Comparing minibinder variants against a bacterial sigma factor

The target is a bacterial RNA polymerase sigma factor.

Target sequence: MFSIQAQKQLEYLIDTYENLIFTVCYRLTGNYFDSQDLTQETFLSAYKHLSHFDGRNEKAWLTRIATNKCIDYLKRAGRNTYPTEDEYFLQLQTRGPTLEENILEQEVRTQLLQYCRLLKEPYREIAVLYFYQELGFSEIAQRTGKNLKTVQTQVYRAKAMLKKFYEKEGYGHGQKALPAGRTAQNRG

Starting binder sequence: MSEDEIEINKVERKSPGRPRWIIAFLADPDGESLEVAAFAMDLTDEEEIIEEMRRRFREREAQ

In silico complex, binder last:
Amino acid sequence: MFSIQAQKQLEYLIDTYENLIFTVCYRLTGNYFDSQDLTQETFLSAYKHLSHFDGRNEKAWLTRIATNKCIDYLKRAGRNTYPTEDEYFLQLQTRGPTLEENILEQEVRTQLLQYCRLLKEPYREIAVLYFYQELGFSEIAQRTGKNLKTVQTQVYRAKAMLKKFYEKEGYGHGQKALPAGRTAQNRG
Amino acid sequence: MSEDEIEINKVERKSPGRPRWIIAFLADPDGESLEVAAFAMDLTDEEEIIEEMRRRFREREAQ
């Protein structure tokens, strides 16, 4: 039987720390969609280990889980230059978190919009509305005059196209260049 | 274990600035969590989540 208390604790952790954990993952990966995946993996791992958590220093505990997952991801991506787990965690503790998080949030949104604008219609409009403006499917359907299933389909196709842009920038660090050239064939 | 023994519980998320997602839990008859999966909430027809968790259960049993 699932513990209702454990599920409520997970809900609290997600509500409280999801934005922080996403920011940690994005700082290391530069990839909006990988950061969403790593954030989800972090909270699933946290749920799995709740019984071993002493209930203290939740922020530090979750950040360490996220950092470990991101470093493992970077190793699989062939990166040779990344901080150690302890160096990255110490850096997070010594910075002013609100200012640094705001600057990175602006970088996340700027890069996401730039990639959305590379899509052709109808996917550009849908991607901006869903990923950048964070509207729900029903509101998008209302604004665009499309039925709900069409909006859902176009969002999922737009997501697949956006993920390819992040992958083509190399290490998931799509930081500056607008891709002006043609799409290369994707090789995992 | 039969599909009727699957218990699916959800933790719903609402995050300003992130797509919503939920966590579904698969439990065995002894109450132990067997699997967890995350779903995008905007795709969440509850019946679709139930069918997906049942499909994963059937695939697991076939192995």
């Amino acid at each position: 039987m699932f513990s209702i208390q454990a599920q409520k604790q997970l809900e609290y952790l997600i509500d409280t720390y999801e934005n922080l954990i996403f920011t940690v993952c994005y700082r290391l990966t530069g990839n909006y969609f990988d950061s969403q995946d790593l954030t989800q993996e972090t909270f699933l791992s946290a749920y799995k280990h709740l019984s071993h958590f002493d209930g203290r220093n939740e922020k530090a505990w979750l950040t360490r889980i996220a950092t470990n997952k991101c470093i493992d991801y970077l190793k699989r991506a062939g990166r040779n230059t990344y901080p150690t787990e302890d160096e990255y965690f110490l850096q997070l503790q010594t910075r002013g978190p609100t200012l640094e998080e705001n600057i990175l949030e602006q970088e996340v949104r700027t890069q996401l919009l730039q990639y959305c604008r590379l899509l052709k219609e109808p996917y550009r409009e849908i991607a901006v509305l869903y990923f950048y403006q964070e509207l729900g499917f029903s509101e998008i359907a209302q604004r665009t005059g499309k039925n709900l299933k069409t909006v859902q389909t176009q969002v999922y196709r737009a997501k697949a196209m956006l993920k390819k842009f992040y992958e083509k920038e190399g290490y998931g660090h799509g930081q500056k260049a607008l891709p002006a050239g043609r799409t290369a064939q994707n090789r995992g | 274990m039969s599909e009727d023994e699957i218990e699916i519980n959800k933790v719903e998320r609402k995050s300003p600035g992130r797509p919503r997602w939920i966590i579904a839990f698969l439990a065995d008859p002894d109450g132990e969590s067997l699997e967890v999966a995350a779903f995008a909430m905007d795709l969440t027809d509850e019946e679709e989540i139930i069918e997906e968790m049942r499909r994963r259960f059937r695939e697991r049993e076939a192995q």

All structures and binding effects here are computed, and would need confirming by experiment.

The first mutant carries G31F+E35V, in a loop and the third strand of the binder. The starting design has no reliable placement on the target, so its contacts are unknown. The mutant is predicted to bind worse. It cannot be placed reliably either, leaving the decline unexplained, and the start remains the working design.

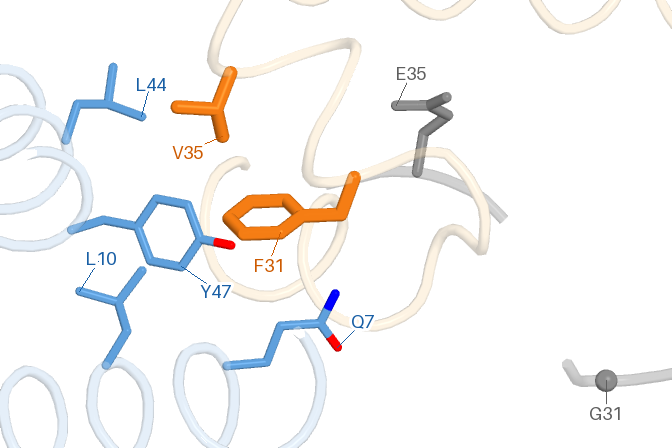
G31F+E35V near target Q7, L10, L44 and Y47, with the old binder overlaid on the new pose, old side chains gray, new ones orange and target residues blue. These views use one predicted model apiece and draw its polar contacts as dashes; the description keeps to bonds found in a majority of the models.

E12Y+G17R alters the binder's first strand and a loop glycine, again with no known contacts. Predicted binding is essentially unchanged. The placement stays uncertain, and neither mutation is kept.

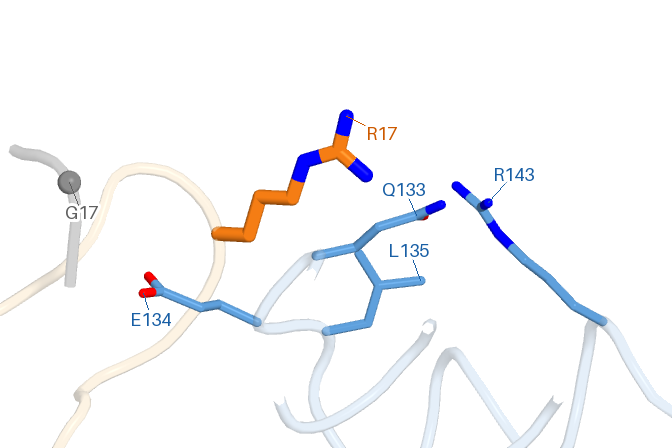
G17R near target Q133, E134, L135 and R143, with the old binder overlaid on the new pose.

A40D+L43F changes a third-strand alanine and a nearby loop leucine, whose partners are likewise unknown. This pair is predicted to bind better and becomes the working design. The binder now has a credible placement: its F43 rests against target F137, Q152, V155 and Y156, while its D40 grazes target K159. The aromatic ring plausibly anchors the loop on this largely hydrophobic patch, though this comparison cannot divide the credit.

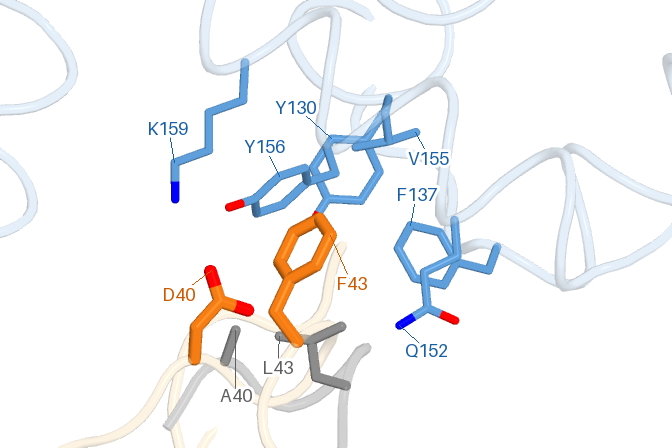
A40D+L43F with target F137, Q152, V155, Y156 and K159.

V11I enlarges a first-strand valine that lies against target E11. The prediction hardly moves, so valine stays. Isoleucine also reaches target Q7, and the binder's G31 backbone gains a hydrogen bond to target S3, but binder E35 loses its salt bridge to target K48. These changes may cancel.

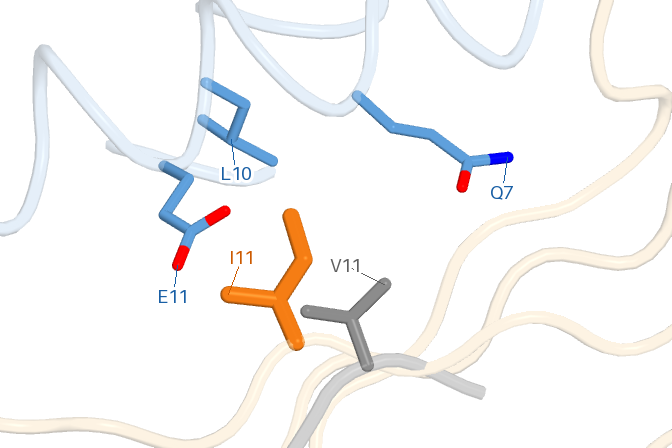
V11I with target Q7, L10 and E11.

P19L replaces a loop proline that has no consistent contact with the target. Better binding is predicted, and the mutation is carried forward. Leucine meets target E18, Q36, T39 and Q40, and the backbone of binder R18 gains a hydrogen bond to target Q36. A longer side chain probably fills unused space, and removing the proline ring may let the loop adjust.

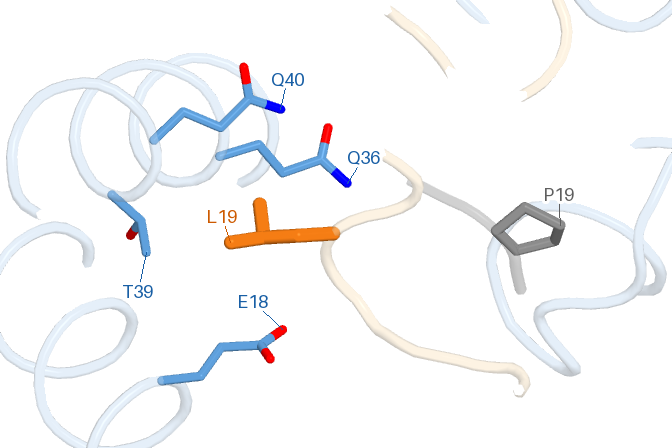
P19L with target E18, Q36, T39 and Q40, the old binder overlaid on the new pose.

R13M+D42M removes two charges. In the first strand, R13 lies against target I14 and forms a salt bridge with target D15; the loop residue D42 hydrogen-bonds to target Y130 and contacts both it and target F137. The mutant is predicted to bind far worse and is dropped. It no longer has a dependable placement. Methionine cannot reproduce either polar interaction, a likely cause, although the two losses are not separated.

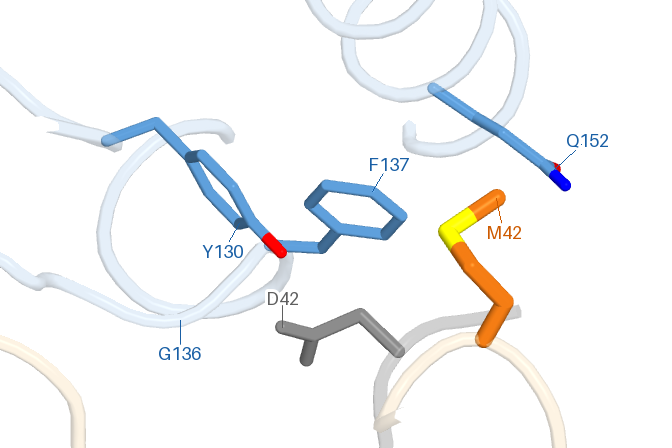
D42M near target Y130, F137 and Q152, with the mutant overlaid on the earlier design's pose.

F43L returns leucine to the loop position where phenylalanine touches target F137, Q152 and V155. Predicted binding is worse, so F43 stays. Of those partners, leucine keeps only F137, suggesting that in this design the broad ring covers the patch more effectively.

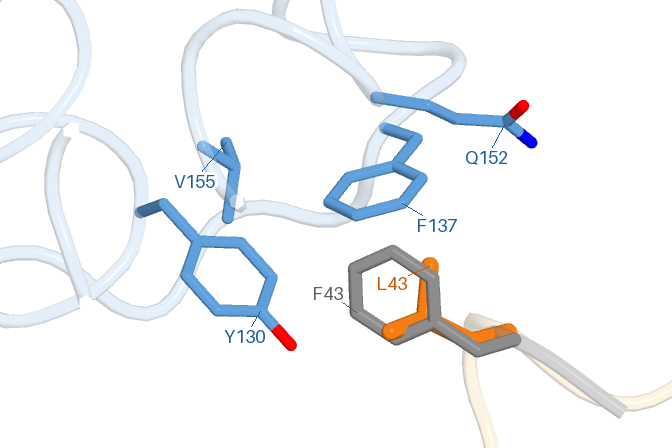
F43L with target Y130, F137, Q152 and V155.

L19R+E32L changes two binder loops, where L19 contacts target E18, Q36, T39 and Q40, and E32 contacts target F2. The result is far worse predicted binding, and both mutations are set aside. Arginine only brushes target Q36, and the new leucine finds no lasting partner. Elsewhere, binder W21 and A38 gain contacts while R18 and F43 lose some. Poorer packing at position 19 could be responsible, as could the lost charge at 32.

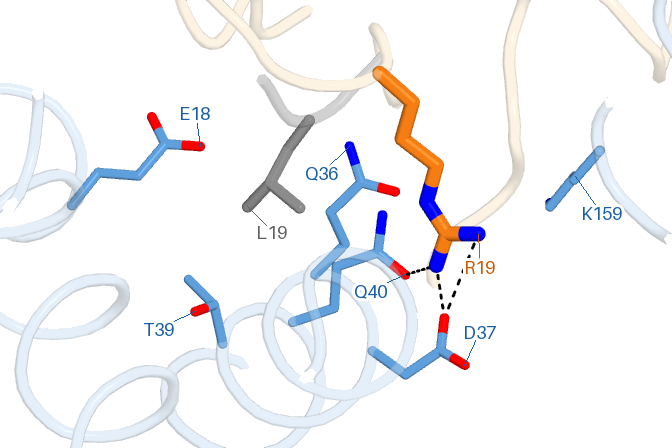
L19R with target E18, Q36, T39 and Q40.

V11M+R20P replaces the strand valine beside target E11 and a loop arginine resting on target Y130. This mutant is predicted to bind far better and becomes the working design. Methionine still contacts target E11, and proline scarcely reaches target Y130. The clearer change is at binder L19, which trades target E18 and T39 for the aromatic Y32 and F33, and takes over from binder R18 in making a backbone hydrogen bond to target Q36. Proline may hold the loop in a shape that gives leucine more hydrophobic neighbours, but neither mutation is tested alone.

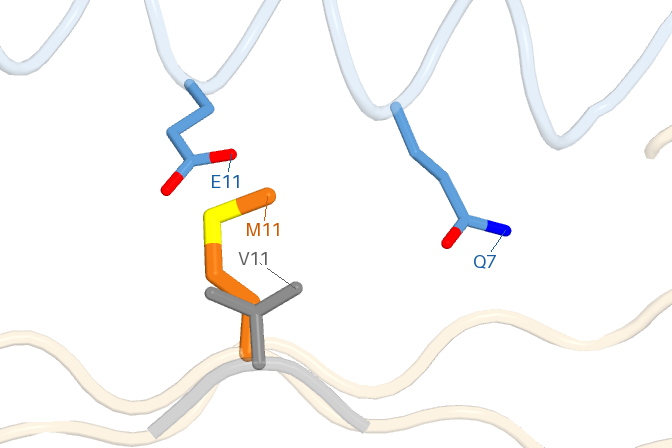
V11M with target Q7 and E11.

E32N substitutes a shorter, neutral side chain for a loop glutamate that now only skims target M1 and S3. It is predicted to bind far worse, and glutamate is retained. Asparagine just reaches target F2, so local contacts explain little. Farther away, binder R18 regains its backbone bond to target Q36, but hydrogen bonds disappear between binder S15 and target E18, and between the binder's G17 backbone and target Y32 and E134. Glutamate may help position the binder indirectly, a reminder that a light contact need not mean a dispensable residue.

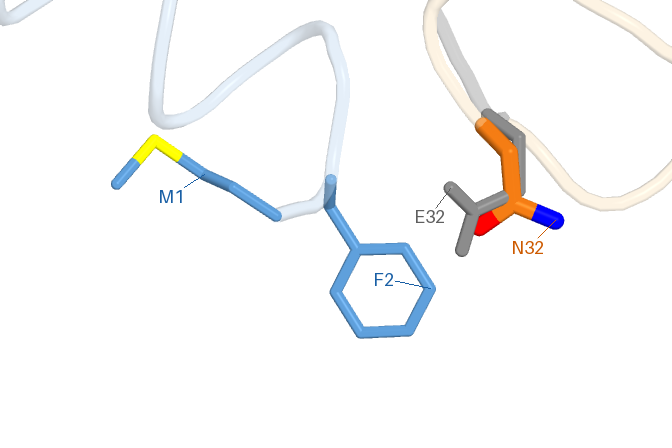
E32N with target M1 and F2.

R13Y+D42L revisits the arginine that engages target I14 and D15 and the aspartate that engages target Y130 and F137. Binding is predicted to be far worse, leaving the working design unchanged. Tyrosine lies against target E11 and I14, and leucine against target F137, V155 and Y156, but the salt bridge and hydrogen bond are gone. Binder F43 also loses target F137 and V155, so leucine may compete with its own neighbour for the patch.

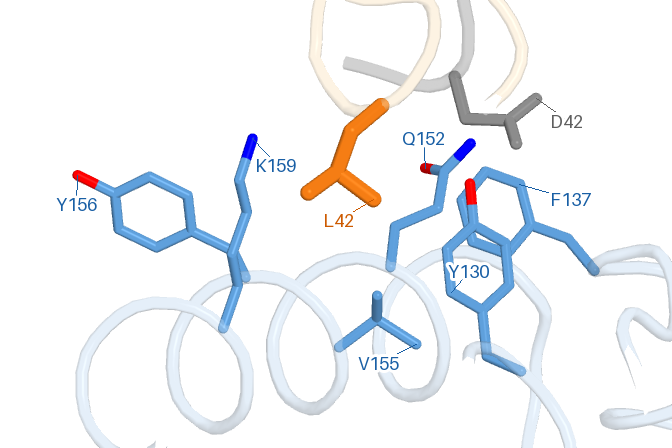
D42L with target Y130, F137, V155 and Y156.

F25V+F43T removes two binder rings: F25, in the second strand, contacts target Q7, L10 and Y47, while F43 covers target F137, Q152, V155 and Y156. The pair is predicted to bind far worse and is not kept. Valine loses target L10, threonine loses target Q152 and V155, and the binder shifts, giving up the hydrogen bonds from its S15 and G17. The smaller side chains probably underfill their sites, though their separate costs are unknown.

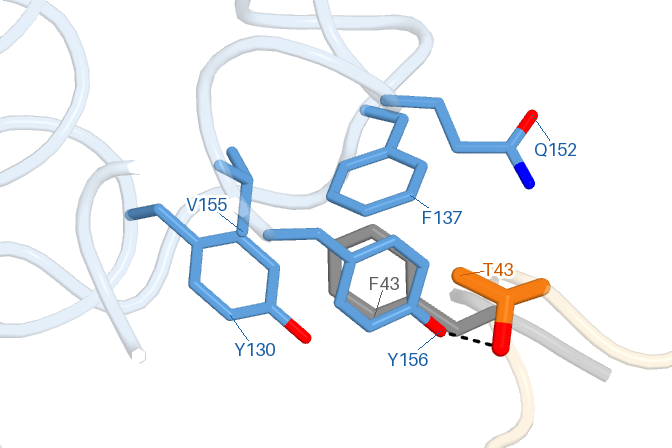
F43T with target F137, Q152, V155 and Y156.

F25L+A37L places leucine at the ring position facing target Q7, L10 and Y47, and at a third-strand alanine that lightly touches target L44. Far worse binding is predicted, so the working design stands. The mutant's placement is too uncertain to assign contacts. Lost packing at 25 or crowding at 37 are possibilities only.

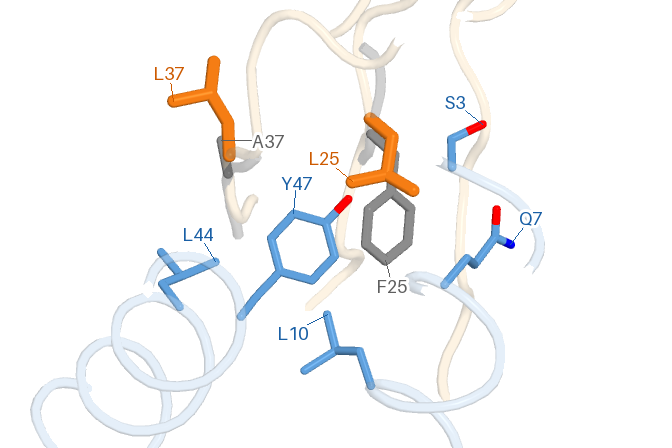
F25L+A37L with target Q7, L10, L44 and Y47.

F25R+D42L exchanges that same ring for a charged side chain and makes the aspartate bonded to target Y130 hydrophobic. This mutant is also predicted to bind far worse and is discarded. Arginine retains only target Y47, while leucine meets target F137, Q152 and Y156. The binder moves, and its R13 switches salt-bridge partners from target D15 to E18. Each site probably receives chemistry that suits it poorly.

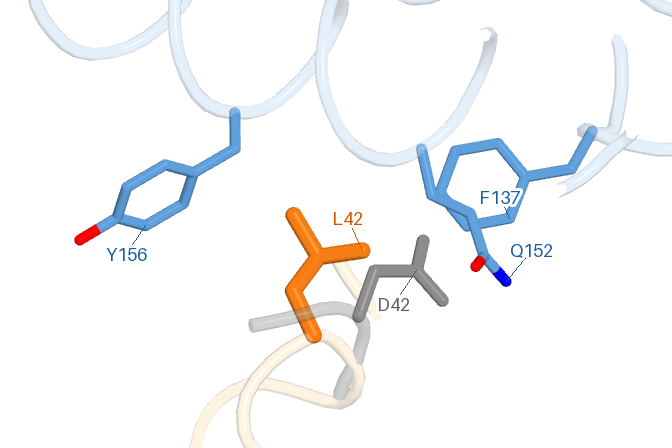
D42L with target F137, Q152 and Y156, the old binder overlaid on the new pose.

F25M changes only the phenylalanine lying against target Q7, L10 and Y47. The mutant is predicted to bind worse, and F25 remains. Methionine keeps target Q7 and Y47 but misses L10, as valine and arginine do. Hydrophobicity alone therefore seems insufficient, and the ring's breadth and rigidity probably matter.

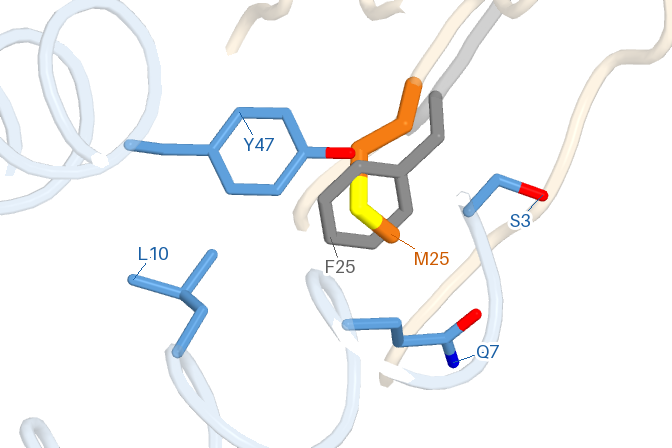
F25M with target S3, Q7, L10 and Y47.

S33V+F43L replaces a loop serine that touches and hydrogen-bonds to target Y47, together with the ring on target F137, Q152, V155 and Y156. Predicted binding is about level, and the pair is not adopted. Valine contacts target Y47 without the hydrogen bond, and leucine this time retains target F137, V155 and Y156. Binder R13 gains a salt bridge to target E11, while binder G31 loses its backbone bond to target S3. Leucine may fit better in this background than it does earlier, or valine may offset its cost.

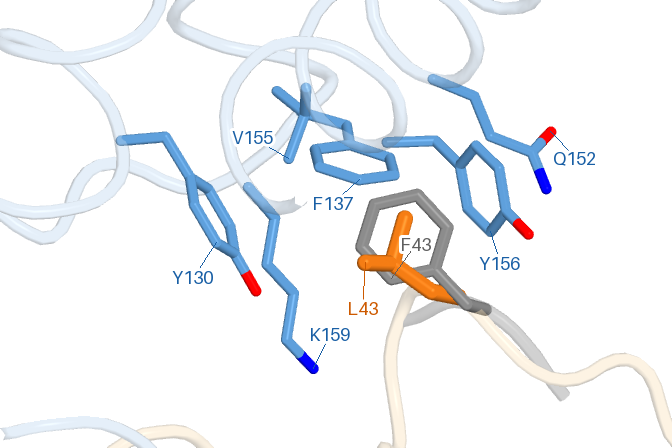
F43L with target F137, Q152, V155 and Y156.

The best design overall carries V11M+P19L+R20P+A40D+L43F. It has a confidently modelled interface and is predicted to bind far better than the start.

Final binder sequence: MSEDEIEINKMERKSPGRLPWIIAFLADPDGESLEVAAFDMDFTDEEEIIEEMRRRFREREAQ

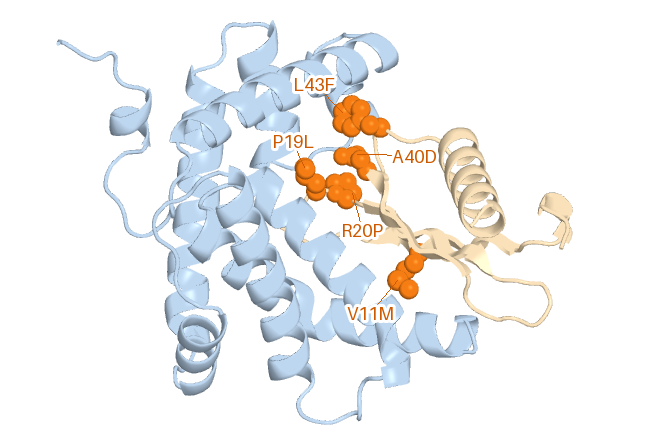
The whole final complex, with the target pale blue, the binder pale orange and side chains that differ from the start as orange spheres.

The predictions favor hydrophobic anchors spread across this target. Binder F25 meets target Q7, L10 and Y47; binder L19 meets target Y32, F33, Q36 and F131; and binder F43 covers target F137, Q152, V155 and Y156. Phenylalanine is the safer choice at 43, although leucine is tolerated alongside S33V. Binder W21, I23, V36 and A38 supply further packing but are not varied, and M11 and P20 are favored as a pair.

Around these anchors, the predictions favor matched polar groups: binder R13 with target D15, binder D42 with target Y130, and binder D40 in a salt bridge with target K159. They also favor keeping binder E32 and the loop hydrogen bonds from binder S15 and G17. They argue against replacing the ring at 25 or neutralizing 32 and, on the evidence of paired mutations only, against arginine at 19, threonine at 43, leucine at 37 and hydrophobic substitutes for the charges at 13 and 42.